# Mutating an antibody Fv against an archaeal FeS cluster biogenesis protein

The target was an archaeal FeS cluster biogenesis domain-containing protein, possibly a single domain of it. Its site comprised neighboring strands, a helix and an acidic loop.

Target sequence: MEIRVGKGSVTIDDKILERVGKNFIVLKLTTESGPCTDAMCQIITTAEAEIKDSIDPDLLTFQLSGGYLAMDPAVYRSIDRGRQSVSIRAGRKSPLTVRNFSFVQ

Starting Fv: VH: EVQLVESGGGLVQPGRSLRLSCAASGFTFSNNGMHWVRQAPGKGLEWVSGIYPPGDGTGYADSVKGRFTISRDNAKNSLYLQMNSLRAEDTALYYCAKELKYEGLIWKALDVWGQGTMVTVSS VL: DIQMTQSPSSVSASVGDRVTITCRATQGISLFLAWYQQKPGKAPKLLIYAESKLHSGVPSRFSGSGSGTDFTLTISSLQPEDFATYYCQQGHGYTWTFGGGTKVEIK

This is the structural model for those sequences.
């Protein structure tokens, strides 16, 4: 399923739509350790996805066939301004993964 | 055509209760956040309460918290505001309003408003 | 608890004037800022949502700008139908708030 998000998109596999039921796929910003120099490691802002049964009221929501996609405003802005084609994927019983997201101020 | 029609306003004494209703039509009611906003005569807009489709989360202004209860009946396309322990400062025109849904997203802004129903709290 | 301070409280202007109204939040607002127009005896009308997005059917002379705590509604060339009261609104968290309003009057 492909969802238009401003000038970009979010694609969600059908099997994730079944897993979510009436719950929420939540896209939020997160941080990861990036490349290190002699002095410090880089901090990279990216996105993570998680299925939750409730959300913060500050999220943008999109109604799916049974549940919802909910995203942080900063995630929305990055996808829109960056015109990004983001995908949410899952392995067998594994956590959701987010591909092709780049943080944009 | 999207329409919101409020009812249940009137003149009541302090300490009494009223129940406001808002009948909705022309959109999928269960998929939208719904809100009550009031305006005292000659004054500005004051957000009162909201109810949201995902899990029916609710919010209240501090001035009404504990006295007012927002609810909805999706089968009847109706929004309600139960107002208990009414005070003179609750005197206002009460609007029902819906959140904007555009390109599938809900934007935390109010795009359709009713005509309002007047509540007067006076001895 | 985000408070919205709107200024000025009133402005006198003539048809054709550029009018600027400001709204300041006590905390940073992420995306959920809207502007409304209200005429006497009428319900408010949505003009701008998501800080700067023009609502359907709203004339292009209206524009919104700003981010974080400082926001501006601009009317590039005031028309007779624009004499009204304008409100900003934040939708952050469970508790929404409106600004105090700005009355735009004929000079």
């Amino acid at each position: 399923m492909e969802i238009r998000v401003g000038k970009g998109s979010v694609t969600i596999d059908d099997k994730i739509l079944e897993r979510v039921g009436k719950n929420f796929i939540v896209l939020k910003l997160t941080t990861e350790s990036g490349p290190c120099t002699d002095a410090m490691c880089q901090i990279i802002t990216t996105a993570e996805a998680e299925i939750k049964d409730s959300i913060d009221p500050d999220l943008l929501t999109f109604q799916l066939s049974g549940g919802y996609l909910a995203m942080d405003p900063a995630v929305y802005r990055s996808i829109d301004r960056g015109r990004q084609s983001v995908s949410i994927r899952a392995g067998r019983k594994s956590p959701l993964t987010v591909r092709n997201f780049s943080f944009v101020q | 055509e999207v329409q919101l029609v409020e009812s249940g306003g009137g003149l009541v004494q302090p300490g009494r209760s009223l129940r406001l209703s808002c009948a909705a039509s022309g959109f999928t009611f269960s998929n939208n956040g719904m809100h009550w906003v009031r305006q005292a005569p000659g004054k500005g807009l004051e957000w009162v309460s909201g109810i949201y489709p995902p899990g029916d989360g609710t919010g209240y202004a501090d001035s009404v918290k504990g006295r007012f209860t927002i609810s909805r009946d999706n089968a009847k396309n109706s929004l309600y505001l139960q107002m208990n322990s009414l005070r003179a400062e609750d005197t206002a025109l009460y609007y029902c309003a819906k959140e904007l849904k555009y390109e599938g997203l809900i934007w935390k802004a109010l795009d359709v408003w009713g005509q309002g129903t007047m509540v007067t709290v006076s001895s | 608890d985000i408070q919205m301070t709107q200024s000025p409280s009133s402005v006198s202007a003539s048809v054709g004037d550029r009018v600027t109204i400001t709204c300041r939040a006590t905390q940073g607002i992420s995306l959920f800022l809207a502007w409304y127009q209200q005429k006497p005896g009428k319900a408010p009308k949505l003009l701008i949502y998501a800080e700067s997005k023009l609502h359907s059917g709203v004339p292009s002379r209206f524009s919104g700008s700003g981010s974080g705590t400082d926001f501006t509604l601009t009317i590039s060339s005031l028309q007779p139908e624009d004499f009204a009261t304008y409100y900003c609104q934040q939708g952050h968290g469970y508790t929404w708030t409106f600004g105090g309003g700005t009355k735009v009057e004929i000079k």

All structures and binding outcomes came from prediction, not measurement. Binder residues are marked HC (heavy chain) or LC (light chain), and unmarked residues belong to the target. Numbering runs sequentially along each chain.

In the starting model, CDR-H3 lay along the strand carrying Leu60, Thr61 and Phe62 and reached Tyr76 on the helix. The LC met helix residues Pro73 and Arg77 and loop residues Pro57 and Asp58. Each trial was built on, and compared with, the best design so far.

## Trial 1: LC p.His92Tyr and LC p.Tyr94Leu

These CDR-L3 mutations gave a much poorer predicted binder. LC His92 had hydrogen-bonded to Asp58, and LC Tyr94 had rested on Pro57. The variant could not be placed reliably, so its contacts were unknown and neither mutation could be singled out.

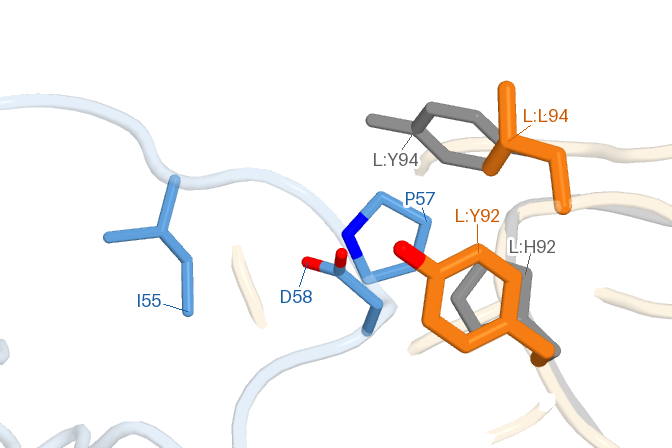
LC p.His92Tyr and LC p.Tyr94Leu beside Ile55, Pro57 and Asp58, with old side chains gray, new ones orange and target residues blue. The close-ups each come from a single predicted structure, whose polar contacts are dashed; the text goes by what most predictions agree on, which may be fewer bonds.

## Trial 2: HC p.Pro54Met and LC p.Tyr94Gln

The calculation strongly disfavored this pair, again without a dependable pose. HC Pro54 in CDR-H2 had packed against Phe24 and Tyr68. Trading its rigid ring for flexible methionine may have loosened that loop, though the loss of the LC Tyr94 ring could also have contributed.

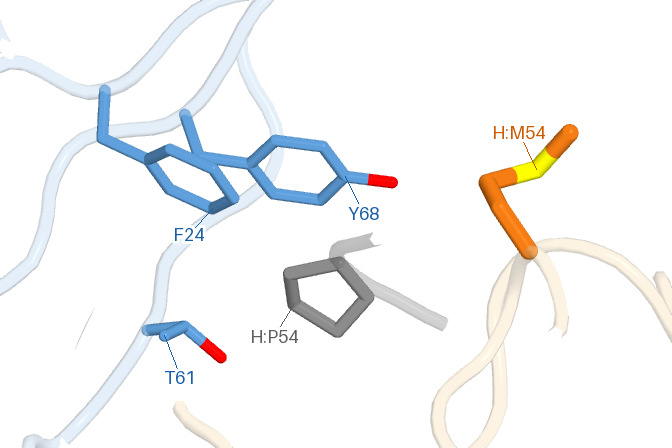
HC p.Pro54Met near Phe24, Thr61 and Tyr68, with the variant overlaid on the earlier design's pose.

## Trial 3: HC p.Leu105Trp and LC p.Phe32Tyr

With these mutations, the modelled interaction got much stronger. HC Leu105 in CDR-H3 had touched Phe62 and Tyr76. Tryptophan kept both, extended to Ile3, Leu60, Thr61, Leu69 and Met71, and hydrogen-bonded to the Arg4 backbone. Its broad ring and NH group appeared to suit a greasy hollow bordered by exposed backbone.

In CDR-L1, LC Tyr32 retained the phenylalanine's packing on Asp58, Leu60 and Pro73 and added a hydrogen bond to the Asp58 backbone. The trial could not divide the credit, and both mutations were carried forward.

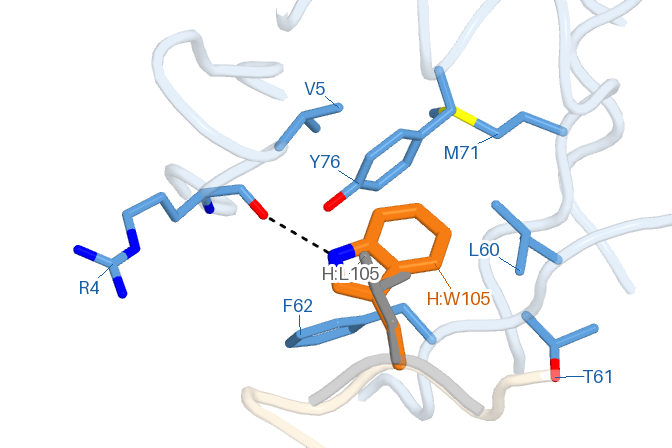
HC p.Leu105Trp among Arg4, Val5, Leu60, Thr61, Phe62, Met71 and Tyr76.

## Trial 4: HC p.Tyr52Leu

This CDR-H2 variant was a poorer predicted binder. Neither side chain made lasting contact with the target. Elsewhere, LC Tyr32 left Pro73 and bonded to the Leu59 backbone, while LC His92 gained a hydrogen bond to Asp58. These shifts did not explain the result; perhaps HC Tyr52 supported the binder's own loops.

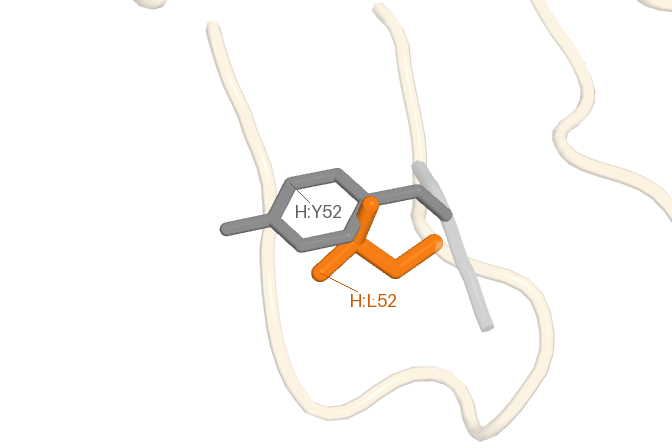
HC p.Tyr52Leu, with the old binder overlaid on the new pose and no target residue close enough to draw.

## Trial 5: LC p.Gly93Lys

Predicted binding was essentially unchanged, and the mutation was not kept. LC Lys93 preserved the glycine's backbone hydrogen bond to Asp58, packed against that residue and formed salt bridges with Asp56 and Asp58. The charges were complementary, but the cost of desolvating and ordering a lysine may have cancelled the benefit.

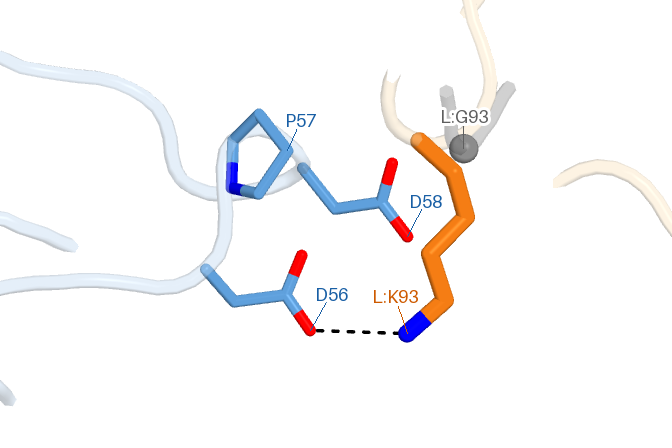
LC p.Gly93Lys beside Asp56, Pro57 and Asp58.

## Trial 6: LC p.Lys53Arg and LC p.Gly93Ile

The modelled interaction got weaker with this pair. In CDR-L2, LC Lys53 had only grazed Asp80, and arginine merely brushed Asp80 and Tyr76. LC Ile93 lost the backbone bond to Asp58 and found no stable replacement. A branched hydrophobic residue may have fitted the acidic loop poorly, although its effect was not isolated.

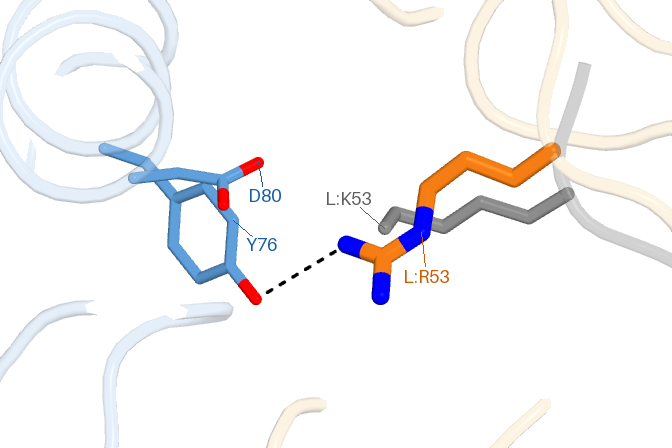
LC p.Lys53Arg near Tyr76 and Asp80.

## Trial 7: HC p.Asn31Asp and HC p.Trp105Val

Together these made a far poorer predicted binder, with no trustworthy pose. HC Asn31 in CDR-H1 had hydrogen-bonded to Gln63; aspartate replaced its donor group with a negative charge. Valine removed the large ring that had filled the hollow around Phe62. Either change, or both, could have mattered.

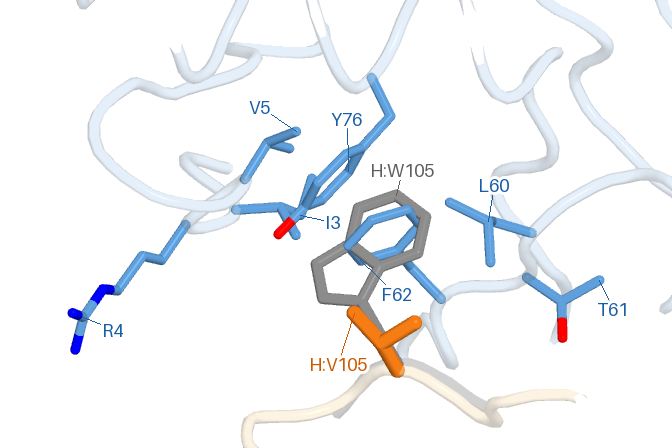
HC p.Trp105Val with Ile3, Arg4, Val5, Leu60, Thr61, Phe62 and Tyr76.

## Trial 8: HC p.Tyr52Leu and HC p.Ile106Ser

This combination was disfavored by the calculation. HC Leu52 again stayed clear of the target, while HC Ser106 kept the isoleucine's backbone-to-backbone hydrogen bond with Thr61. Since the leucine alone had already weakened predicted binding, the serine could not be blamed.

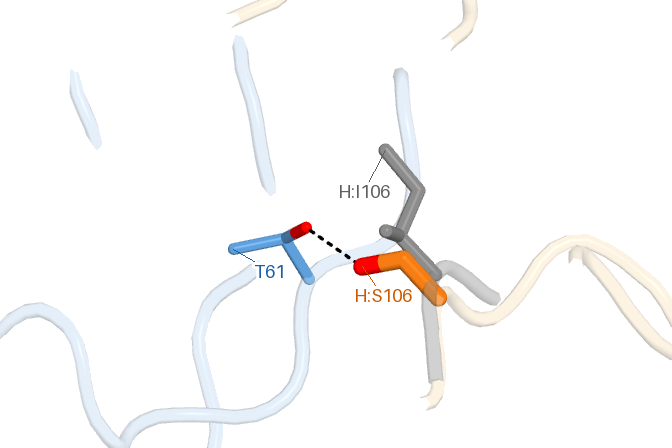
HC p.Ile106Ser beside Thr61.

## Trial 9: HC p.Lys108Arg and LC p.Tyr94Pro

A poorer predicted binder resulted. HC Arg108 in CDR-H3 kept the lysine's bond to the Pro57 backbone and added packing there, but LC Pro94 scarcely reached Pro57. LC Gly93 lost its bond to Asp58, HC Trp105 left Leu69, and LC Tyr32 left Pro73. Gains between HC Pro54 and Tyr68, and between LC Tyr32 and the Leu59 backbone, apparently did not compensate. Proline may have distorted CDR-L3, but the arginine was not tested separately.

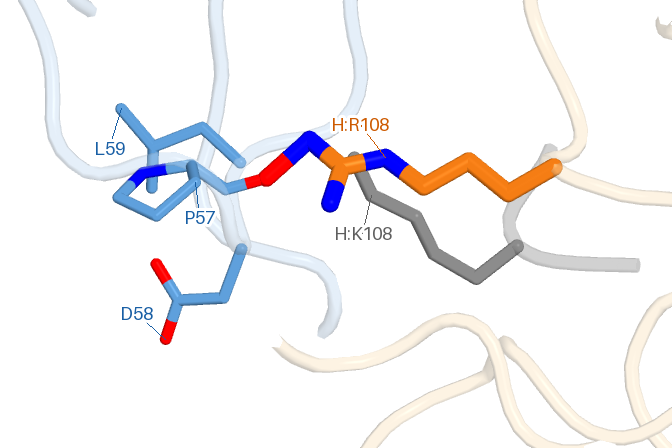
HC p.Lys108Arg near Pro57, Asp58 and Leu59.

## Trial 10: HC p.Glu99Gln

The calculation favored this CDR-H3 mutation, and it was carried forward. Neither glutamate nor glutamine touched the target consistently. Nearby, however, HC Gly104 gained a backbone-to-backbone bond with Gln63, HC Lys101 packed on Gln63, and HC Pro54 reached Thr61. HC Trp105 gave up Leu69, and LC Tyr32 gave up Leu60. Removing the charge may have let CDR-H3 settle more fully along the strand.

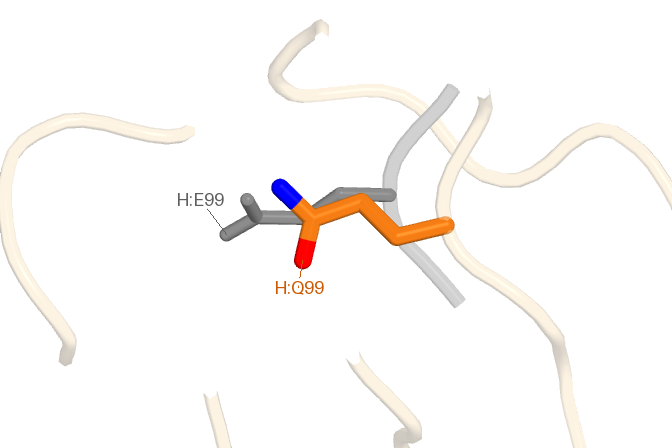
HC p.Glu99Gln, with no target residue near enough to show.

## Trial 11: HC p.Gly55Leu and LC p.Leu31Phe

This pair made a better predicted binder and was retained. HC Gly55 in CDR-H2 had hardly reached Phe24, whereas leucine packed on Phe24 and Ser54. LC Phe31 in CDR-L1 kept the leucine's contacts with Pro73, Tyr76 and Arg77 and added Leu60.

HC Lys108 also gained a bond to the Leu59 backbone and LC Tyr32 regained Leu60, while HC Pro54 lost Thr61 and HC Trp105 lost Val5. Both larger side chains plausibly covered more nonpolar surface, but their contributions were not separated.

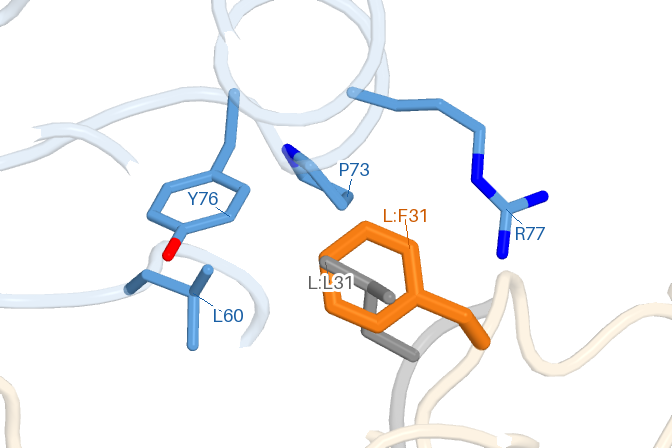
LC p.Leu31Phe against Leu60, Pro73, Tyr76 and Arg77.

## Trial 12: HC p.Gly104Val and LC p.Phe31Tyr

The modelled interaction got much weaker, and no convincing pose emerged. HC Gly104 had paired with the Gln63 backbone, an approach that valine might have obstructed. Alternatively, the hydroxyl of LC Tyr31 might have crowded the helix where phenylalanine had fitted.

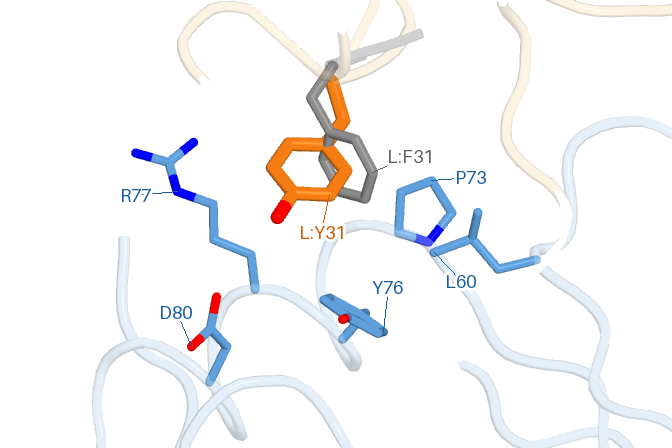
LC p.Phe31Tyr near Leu60, Pro73, Tyr76, Arg77 and Asp80.

## Trial 13: LC p.Ser30Ala

The calculation was indifferent to this CDR-L1 mutation, which was not kept. Alanine packed on Pro73 as serine had, although LC Tyr32 lost contact with Leu60. The serine hydroxyl appeared dispensable.

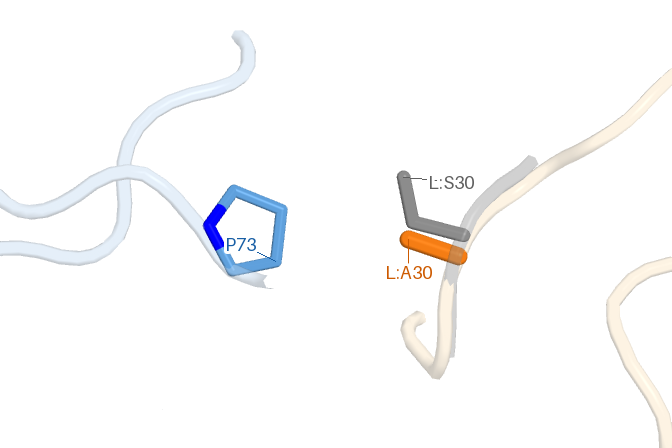
LC p.Ser30Ala beside Pro73.

## Trial 14: HC p.Trp105Val

Made alone, this mutation gave a poorer predicted binder. Valine still touched Leu60 and Phe62 but lost Ile3, Thr61, Met71, Tyr76 and the bond to the Arg4 backbone. This isolated the tryptophan's value relative to valine and suggested that the hollow needed reach as well as hydrophobicity.

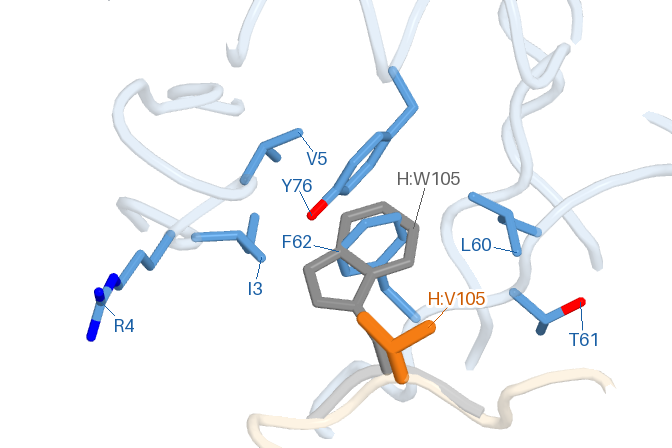
HC p.Trp105Val among Ile3, Arg4, Val5, Leu60, Thr61, Phe62 and Tyr76.

## Trial 15: LC p.Gly93Asp and LC p.Tyr94Lys

The modelled interaction stayed about the same, and the pair was not adopted. LC Asp93 lost the backbone bond to Asp58 and only skimmed Pro57, and LC Tyr32 lost Leu60. LC Lys94 packed on Pro57 as tyrosine had, presumably through its aliphatic stem. In this setting, neither that bond nor an aromatic ring at LC 94 seemed essential.

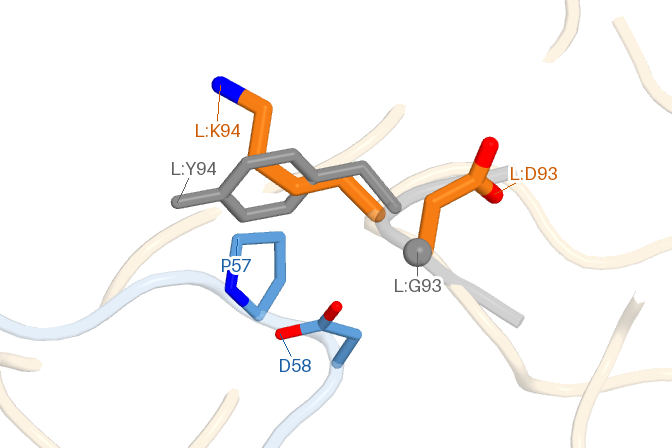
LC p.Gly93Asp and LC p.Tyr94Lys beside Pro57 and Asp58.

## Trial 16: LC p.Tyr32Leu

This variant was a comparable predicted binder and was not kept. Leucine held Pro73 but lost the tyrosine's contacts with Asp58 and Leu60. HC Lys108 gained packing on Leu60, while LC Ser30 left Pro73. Such tolerance suggested that the gain in trial 3 had come mainly from HC Trp105.

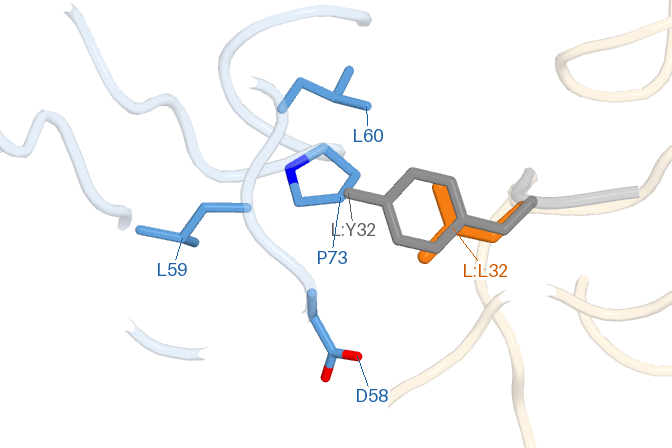
LC p.Tyr32Leu near Asp58, Leu59, Leu60 and Pro73.

## The final design

The best design came from trial 11 and carried HC p.Gly55Leu, HC p.Glu99Gln, HC p.Leu105Trp, LC p.Leu31Phe and LC p.Phe32Tyr. It was a far better predicted binder than the start, with a confidently modelled interface.

Final Fv: VH: EVQLVESGGGLVQPGRSLRLSCAASGFTFSNNGMHWVRQAPGKGLEWVSGIYPPLDGTGYADSVKGRFTISRDNAKNSLYLQMNSLRAEDTALYYCAKQLKYEGWIWKALDVWGQGTMVTVSS VL: DIQMTQSPSSVSASVGDRVTITCRATQGISFYLAWYQQKPGKAPKLLIYAESKLHSGVPSRFSGSGSGTDFTLTISSLQPEDFATYYCQQGHGYTWTFGGGTKVEIK

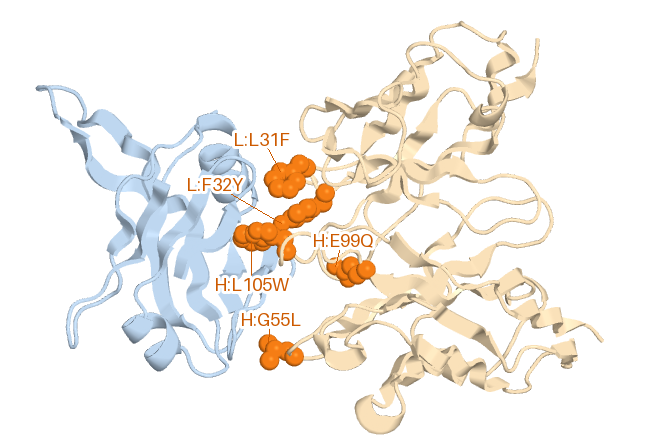
The final complex, with the target pale blue, the binder pale orange and side chains differing from the start as orange spheres.

## What the predictions favored against this target

The clearest preference was for a large aromatic side chain at HC 105, with tryptophan spanning the strands and helix around Phe62 and Tyr76. HC Gly104 and HC Ile106 flanked it with backbone bonds to Gln63 and Thr61. The predictions also favored, as a pair, hydrophobic HC Leu55 on Phe24 and LC Phe31 on the helix. Away from direct contact, they preferred neutral glutamine at HC 99 and tyrosine at HC 52.

Polar contacts ringed this core in the final model. HC Glu103, LC Glu51 and LC Lys53 formed salt bridges with Arg4, Arg77 and Asp80, respectively, while HC Lys108 and LC His92 bonded to the acidic loop; none was tested alone. Extra salt bridges from LC 93 brought no predicted gain, and LC 30 and LC 32 tolerated the nonpolar replacements tried.

The predictions argued against valine at HC 105 and leucine at HC 52. More tentatively, because these changes came in disfavored pairs, they cautioned against replacing HC Asn31, HC Pro54, HC Gly104 or LC His92, and against tyrosine at LC 31, isoleucine at LC 93, or leucine, glutamine or proline at LC 94.